Target, DNA-directed RNA polymerase subunit Rpo11: MKVEILEYNGPEIKIKVDENHTLCNLLVDEIRRDKAVVVSTYKREHPLKNEFIILIKTRAKDTKKVLKEGIERTIERLNEFLKAFESS
Starting binder, a nanobody: QVQLVESGGGLVQAGGTLKLSCAASGSGASILLGAWYRQAPGKQRELVASIATELVIRYADSVKGRFTISKDNAENTLYLRMNSLKPEDTAVYYCKAYVYYYDDAPNYWGQGTQVTVSS

In silico complex, binder last:
């Protein structure tokens, strides 16, 4: 997963990622579980490319911290999925 | 319909290197999870490596440090780079992928590619 920061000002961050709908949805959902988060959404940038824009807004919490913690939880979930996939 | 097409197998001397490729054919297909398995003659198929993202990778102990799994999302291709090959690595190598396609995400298997490591 390649991550490019497009905009950042503390409580707001916009990033571009080169992943898929399922991974973007999982990440956005994990971030949304942090009670400081007001907005956690994603959209496909181009219909024919695996490039997605993620927008995160918080009341005051640093969005870089929120993103880091959300990625860590997403990695844990992906490890669980990968173990299940290996046995299927 | 999605097909997984393996390539890059062949005959190599011990200590050599090979790079296996597994391309998902089909417009709009996207590899979400990938793995390589191998089956030597007379043995059960075994997991070699698996990947979800560059940060979520698993290896069999027997290949750790020698093999590298990777995924190219733009090319929709799964790779296995095999360094320091040993005769014990001789097997048919199979790719497996969990592929997203039109809101359906079944598992797919390749047909296999032979790797032979001579002493």
């Amino acid at each position: 997963m390649k991550v490019e920061i497009l905009e950042y000002n503390g409580p707001e961050i916009k990033i571009k990622v080169d992943e898929n709908h399922t991974l973007c949805n999982l990440l956005v959902d994990e971030i949304r579980r942090d009670k400081a988060v007001v907005v956690s959404t994603y959209k496909r940038e181009h219909p024919l490319k695996n490039e997605f824009i993620i927008l995160i807004k918080t009341r005051a919490k640093d969005t870089k911290k929120v993103l880091k913690e959300g990625i860590e939880r997403t990695i844990e979930r992906l490890n669980e999925f990968l173990k299940a996939f290996e046995s299927s | 319909q999605v097909q997984l097409v393996e390539s890059g197998g062949g005959l190599v001397q011990a200590g050599g290197t090979l790079k296996l490729s597994c391309a998902a054919s089909g417009s709009g297909a996207s590899i979400l999870l990938g793995a390589w398995y191998r089956q030597a003659p007379g043995k059960q198929r075994e997991l070699v490596a698996s990947i979800a993202t560059e940060l979520v990778i698993r290896y069999a102990d027997s290949v750790k440090g020698r093999f590298t799994i990777s995924k190219d999302n733009a090319e929709n291709t799964l790779y296995l780079r095999m360094n320091s090959l040993k005769p014990e690595d001789t097997a048919v190598y199979y790719c497996k992928a969990y592929v997203y396609y039109y809101d359906d995400a079944p598992n797919y298997w390749g047909q296999g590619t032979q790797v032979t490591v001579s002493s």

Rpo11 is a small subunit of the archaeal RNA polymerase. Residue numbers run sequentially along each chain as shown, so the nanobody's do not follow an antibody numbering scheme. All the structures and binding effects described here are computed estimates, and only experiments could confirm them.

The site has two main parts. One is a helix near the target's C-terminus, where I75, L78, F81, L82 and F85 offer a greasy surface, with charged K83 and E86 beside it and S88 at the chain's end. The other is the stretch from D18 to T22, which is more polar. In the starting design, the binder's L33, A35 and Y98 rest against the target's F85, while A52, L55 and V56 cover I75, L78 and N79. The binder's S50 and R58 meet the target's E86, K96 holds the end of the helix through hydrogen bonds, and L32 reaches N20 and T22. The starting design is the first current lead, and each round's swaps are made on whichever design leads at that point.

Round 1 makes a single swap in CDR2, S50L. It is predicted to be harmful, so the current lead stays. In the lead, S50 touches the target's L82 and E86 and hydrogen-bonds to E86. L50 gives up that hydrogen bond and lies against F85 and E86 instead, while the binder's R58 loses its contacts with L82 and K83. Leucine is larger than serine and cannot hydrogen-bond through its side chain, which probably suits a spot beside an acid poorly.

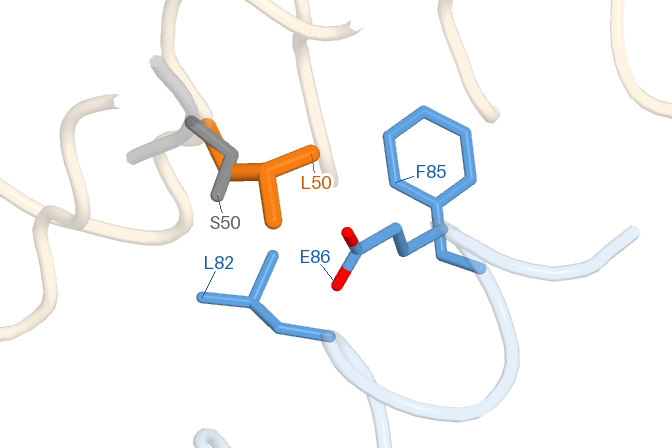
The binder's S50L, with the old side chain in gray, the new one in orange and the target's L82, F85 and E86 in blue. The close-ups each come from a single predicted structure, whose polar contacts are dashed; the text counts only contacts that most of the models share.

Round 2 pairs I31G in CDR1 with S50D in CDR2. The pair is far inferior by the score and is dropped. In the lead, I31 only grazes the target's N20, while S50 bonds to E86. The model finds no placement it trusts for the new design, so its contacts cannot be read. One plausible problem is that D50 would bring a negative charge towards the target's E86, which is also negative, but the round cannot separate that from the loss of I31.

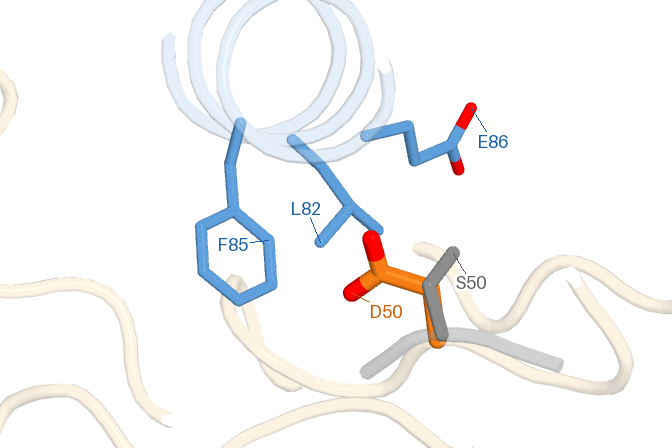
The binder's S50D, laid onto the earlier design's pose, near the target's L82, F85 and E86.

Round 3 changes two neighbors in CDR3, K96L and A97I. Together they are expected to hurt binding badly, and the lead is unchanged. K96 matters visibly in the lead: its side chain hydrogen-bonds to the backbone of the target's F85 and S88 and to the side chain of S88, and also lies along F85. A97 has only a passing contact with F85. The new pose is not reliable, but leucine cannot make lysine's hydrogen bonds, which may be part of the cost.

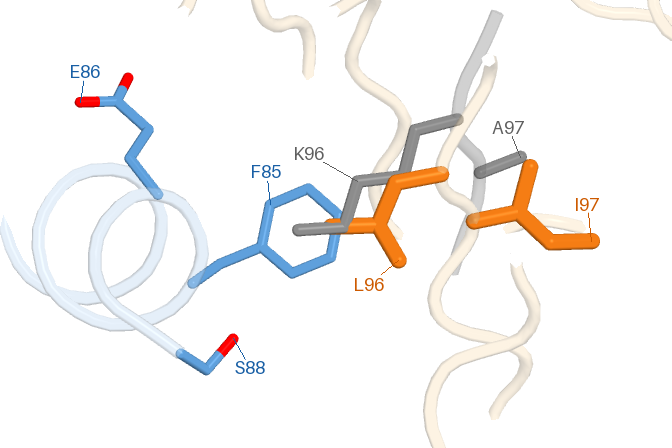
The binder's K96L and A97I, near the target's F85, E86 and S88.

Round 4 returns to CDR2 with S50H alone. By the model, this design is much less likely to bind, and the lead holds. Histidine can still hydrogen-bond, so polarity alone does not seem to be enough at this position. It is much bulkier than serine, and size is the likelier difficulty, though without a dependable pose this remains a guess.

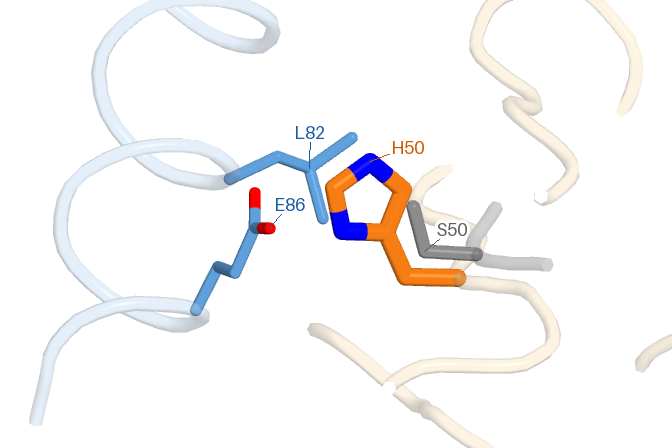
The binder's S50H, near the target's L82 and E86.

Round 5 swaps L32I in CDR1. It is superior by the score and becomes the current lead. Both side chains rest against the target's N20 and T22, and the two residues are equally greasy and nearly the same size. The listed contacts do not explain the gain.

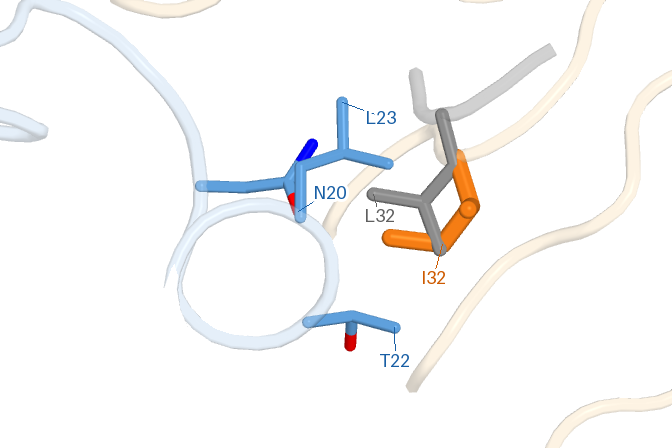
The binder's L32I, near the target's N20, T22 and L23.

Round 6 combines two CDR2 swaps, T53D and R58Q. The combination is predicted to be harmful and is not kept. T53 grazes several target residues in the lead. D53 gains a hydrogen bond to the backbone of the target's M1 but sits close to E19, another negative charge. R58 has a salt bridge with the target's E86 and lies against L82 and K83, whereas Q58 only skims the surface. Losing the salt bridge is a likely part of the cost, but the round does not isolate it.

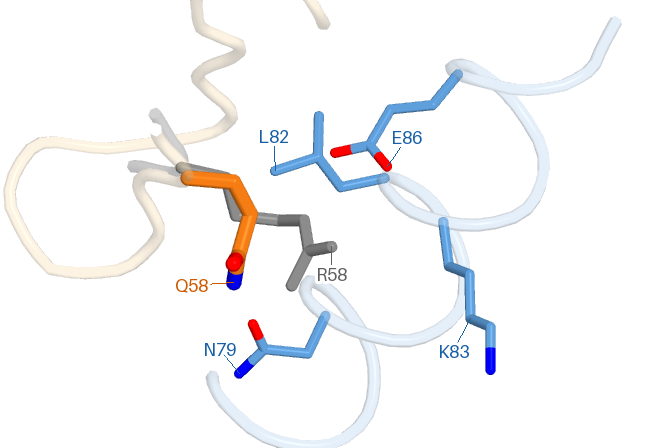
The binder's R58Q, near the target's N79, L82, K83 and E86.

Round 7 makes two swaps in CDR3, Y98L and Y100E. The pair is expected to help, and it is carried forward as the new lead. L98 keeps the contact with the target's F85 that Y98 had. The larger change is at position 100, where the tyrosine merely grazed T22. E100 rests against H21 and hydrogen-bonds to both the backbone and the side chain of T22. A charged, polar side chain appears to suit this polar stretch, though the two swaps were not tested apart.

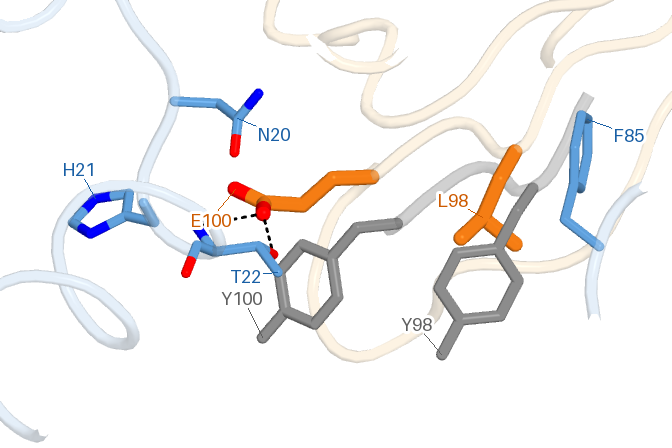
The binder's Y98L and Y100E, near the target's N20, H21, T22 and F85.

Round 8 brings together I32L and L33A in CDR1 with V99A and D104G in CDR3. This design is far inferior by the score, so the lead remains. A33 still meets the target's F81 and F85 but no longer reaches L82. V99 and D104 have no lasting contact with the target before or after. Elsewhere, the binder's K96 loses its hydrogen bond to the side chain of S88, and A52 loses L78. The smaller side chain at 33 probably covers less of the greasy helix, but the blame cannot be assigned to one swap.

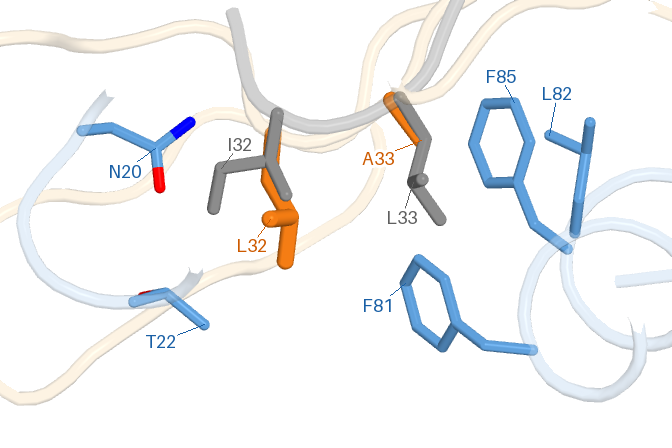
The binder's I32L and L33A, near the target's N20, T22, F81, L82 and F85.

Round 9 swaps G34F in CDR1. It is predicted to be very harmful, and the lead stands. Position 34 has only light contact with the target's L82 and F85, and this does not change. The losses are elsewhere: E100 gives up its hydrogen bonds to T22, and S30 its hydrogen bond to N50. Replacing glycine, which has no side chain, with a large aromatic ring may disturb the binder's own loops.

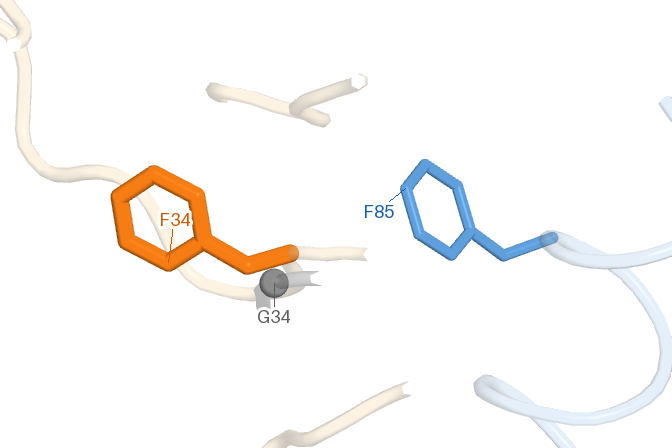
The binder's G34F, near the target's F85.

Round 10 tries G34D in CDR1 with T53I in CDR2. Binding is expected to suffer greatly, and neither swap is retained. Both positions touch the target only lightly in the lead, and the new design has no pose worth interpreting. The contacts therefore give no explanation, and the pair leaves open which swap matters more.

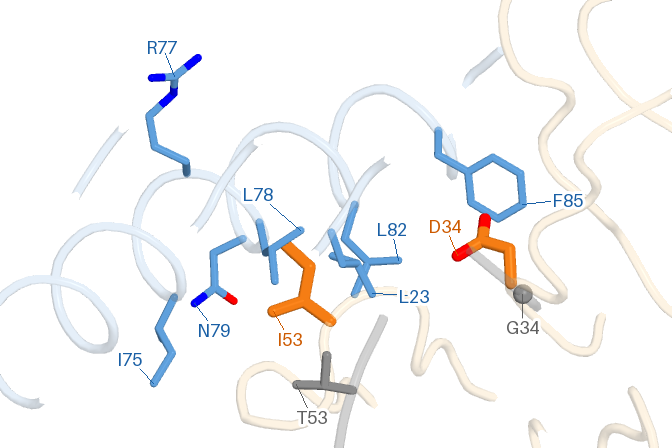
The binder's G34D and T53I, laid onto the earlier design's pose, near the target's L23, I75, R77, L78, N79, L82 and F85.

Round 11 pairs R58S in CDR2 with E100G in CDR3. By the model, the result is less likely to bind, and the lead is kept. S58 is too short to keep arginine's salt bridge and only brushes the target's E86. G100 has no side chain and loses touch with H21 and T22. Each swap removes polar contacts, so either or both could account for the drop.

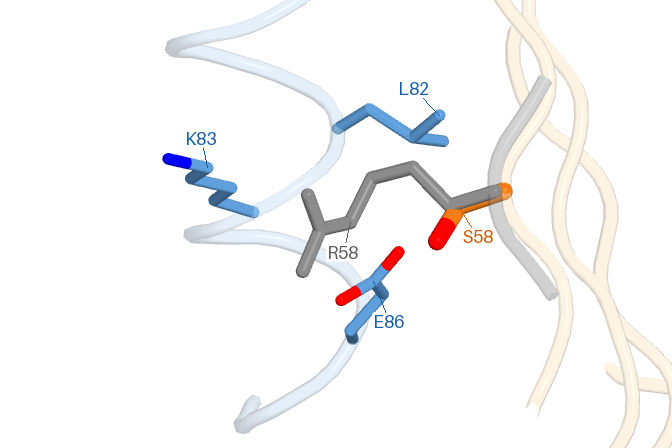
The binder's R58S, near the target's L82, K83 and E86.

Round 12 makes four swaps, S50R in CDR2 and K96S, L98W and E100Y in CDR3. The set is far inferior by the score and goes no further. It alters several of the lead's contacts at once: those of S50 with E86, K96 with F85 and S88, L98 with F85, and E100 with H21 and T22. The predicted placement is too uncertain to show what replaces them, so no single swap can be held responsible.

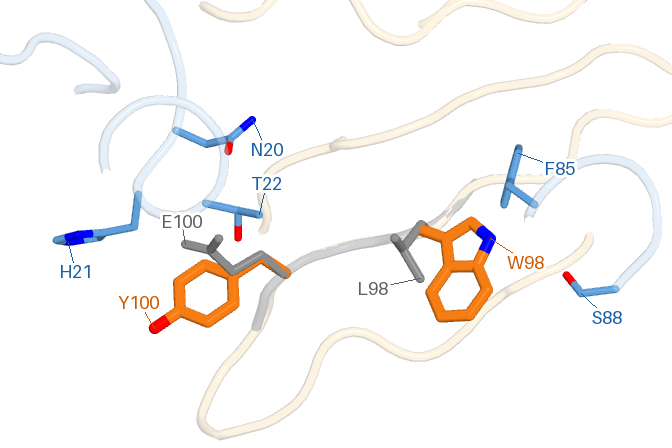
The binder's L98W and E100Y, laid onto the earlier design's pose, near the target's N20, H21, T22, F85 and S88.

Round 13 also makes four swaps, A29V and S30G in CDR1 with V99A and P106H in CDR3. This set is predicted to be helpful and becomes the current lead. S30 loses its side chain and with it a hydrogen bond to the target's N50, but the backbone of V29 now bonds to N50, as does the binder's N76. E100 also comes to rest against N20. Positions 99 and 106 have no steady contact with the target in either design. The new contacts around N50 may contribute, but the round does not say which swap brings the benefit.

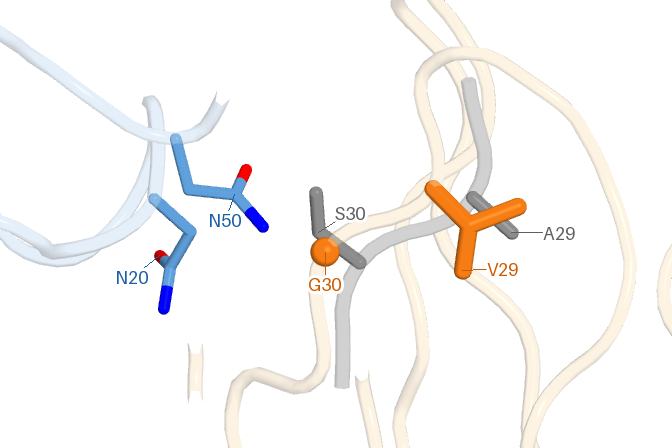
The binder's A29V and S30G, near the target's N20 and N50.

Round 14 swaps E100R on its own. It is expected to hurt binding severely, so the lead is unchanged. E100 touches N20 and H21 and hydrogen-bonds to the backbone of H21 and T22 and to the side chain of T22. R100 keeps only the last of these. Reversing the charge and lengthening the side chain probably spoils the fit.

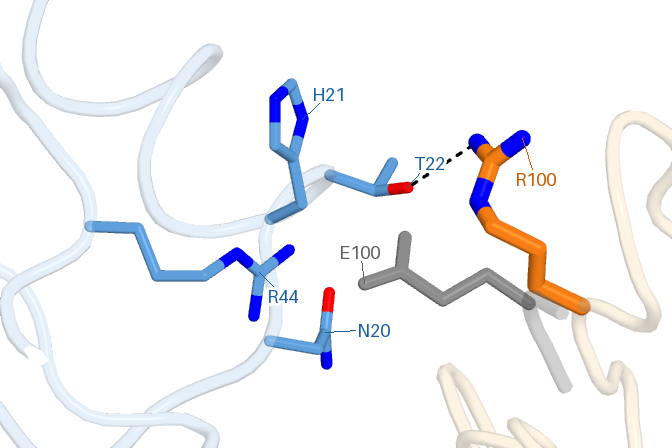
The binder's E100R, near the target's N20, H21, T22 and R44.

Round 15 swaps T53V in CDR2. It is predicted to be harmless, with a score about level with the lead's, and it is not carried forward. V53 rests more firmly against the target's L78, while the neighboring E54 loses its contact with M1. These changes may roughly offset each other. The result also makes G34D a stronger suspect than T53I in the earlier pair, although isoleucine is not valine.

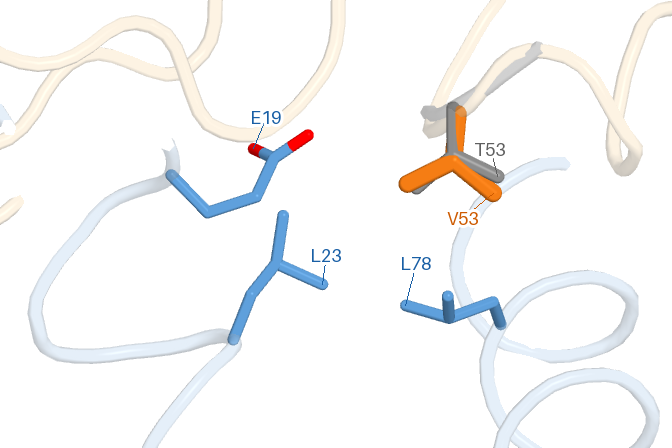
The binder's T53V, near the target's E19, L23 and L78.

Round 16 combines I32L in CDR1, E54A in CDR2, and L98W and E100H in CDR3. The combination is much less likely to bind, by the model, and the lead stays in place. L32 and W98 still meet the same target residues as their predecessors. A54 loses the hydrogen bond to the backbone of M1, and H100 only grazes T22. The weaker polar contacts are a plausible cause, but they cannot be separated.

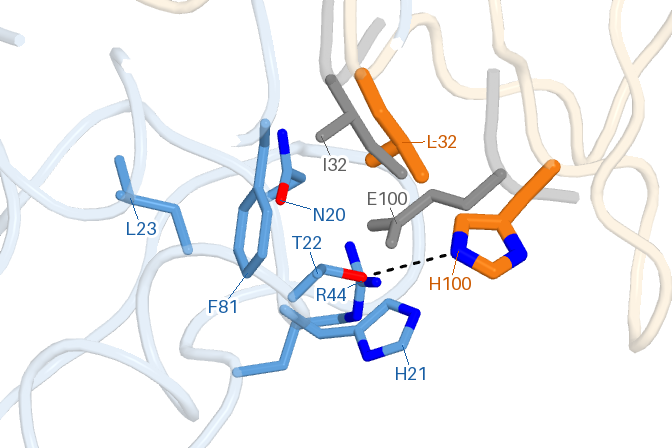
The binder's I32L and E100H, near the target's N20, H21, T22, L23, R44 and F81.

Round 17 swaps I32F in CDR1. It makes no real difference by the score, and the lead keeps I32. F32 still touches the target's N20 and T22 and adds L23, L26 and L78. Wider contact does not bring a better prediction here, and the contacts do not show why.

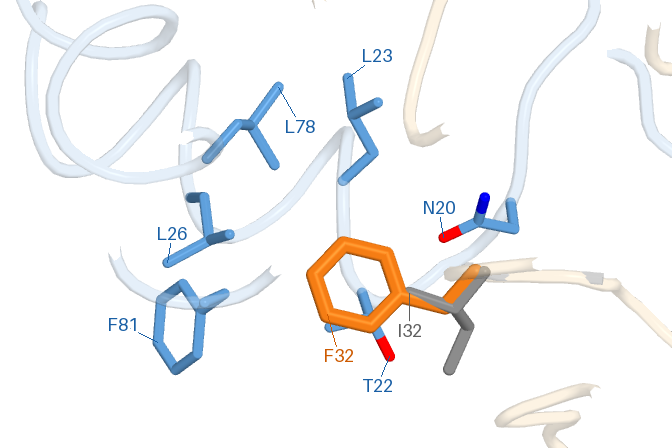
The binder's I32F, near the target's N20, T22, L23, L26, L78 and F81.

Round 18 groups S27M and A35L in CDR1 with S50P and I51A in CDR2. The group is predicted to be very harmful and is discarded. M27 gains contact with the target's L48, and L35 adds E86 to F85. P50, however, loses the hydrogen bond to E86, and R58 moves off L82. Proline's side chain cannot hydrogen-bond, a probable weakness beside E86, though the other swaps may matter as well.

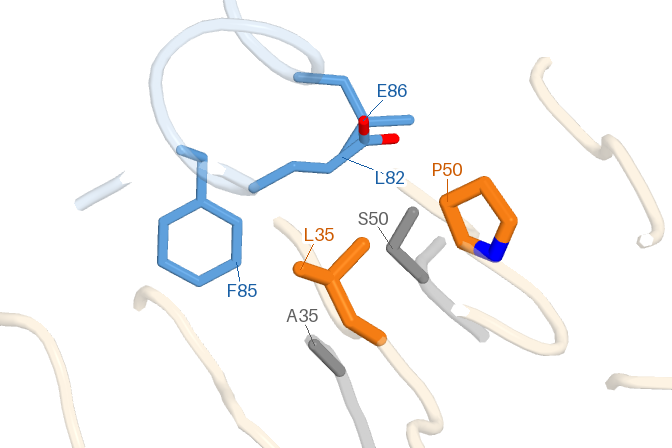
The binder's A35L and S50P, near the target's L82, F85 and E86.

Round 19 joins G30D in CDR1, S50N and L55V in CDR2, and K96N in CDR3. Together they are far inferior by the score, and the lead survives. D30 now rests against N20, N50 keeps the hydrogen bond to E86, and V55 still covers I75. N96 keeps F85 but loses every hydrogen bond K96 made at the end of the helix. Asparagine is shorter than lysine and uncharged, so it may not reach, although three other swaps share the blame.

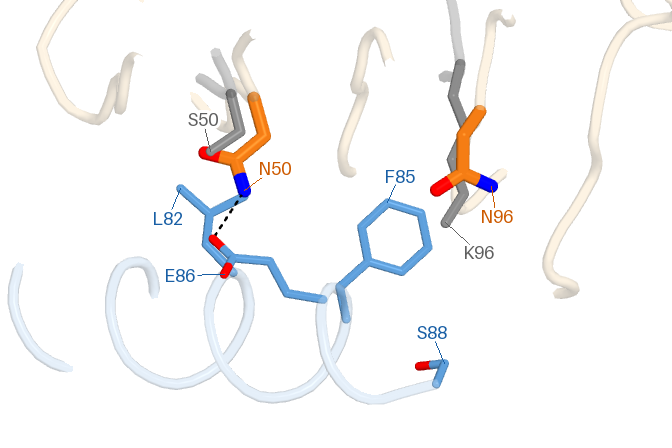
The binder's S50N and K96N, near the target's L82, F85, E86 and S88.

The best design overall is therefore the lead from round 13, which carries L32I, Y98L, Y100E, A29V, S30G, V99A and P106H. It is predicted to be far superior to the starting design, with a confidently modelled interface.

Final design: QVQLVESGGGLVQAGGTLKLSCAASGSGVGIILGAWYRQAPGKQRELVASIATELVIRYADSVKGRFTISKDNAENTLYLRMNSLKPEDTAVYYCKALAEYYDDAHNYWGQGTQVTVSS

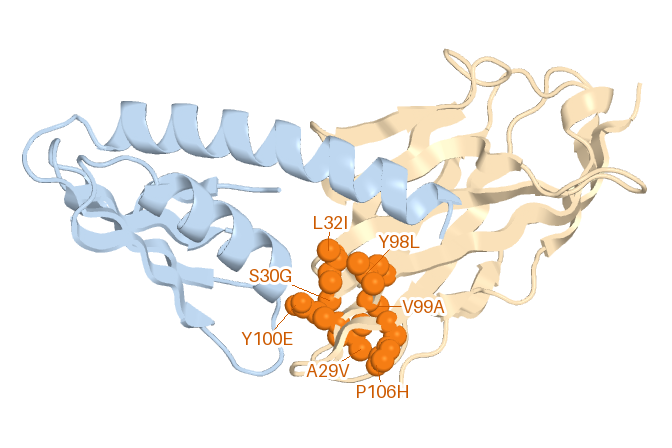
The whole final complex, with the target in pale blue, the binder in pale orange and the side chains that differ from the start as orange spheres.

What does this target want from a binder? The predictions favor greasy side chains over its C-terminal helix, where L33, A35, A52, L55, V56 and L98 cover I75, L78, F81, L82 and F85. Trimming L33 or enlarging A35 appears only in failed combinations, so those two warnings are tentative.

Beside the target's E86, they favor a small, polar residue at position 50. Every replacement for S50 is larger and scores worse, and leucine and histidine do so on their own. At 58, arginine's salt bridge with E86 looks worth keeping, although glutamine and serine were each tested alongside another swap. At 96, a long side chain that can hydrogen-bond suits the end of the helix. Leucine, serine and asparagine all appear in much worse designs, but never alone.

Against the target's N20, H21 and T22, glutamate at position 100 is the best choice seen. Arginine there is very harmful by itself, while glycine, histidine and tyrosine fail only in company. Position 32 wants a greasy residue. Isoleucine scores better than leucine, and phenylalanine does about as well as isoleucine.

Position 34 touches the target little, yet it is best left as glycine, since phenylalanine alone is predicted to be very costly. Position 53 is more forgiving, at least of valine. Overall, the predictions advise against bulk at 50 and 34, a positive charge at 100, and giving up the polar contacts to E86 and S88 in exchange for more grease.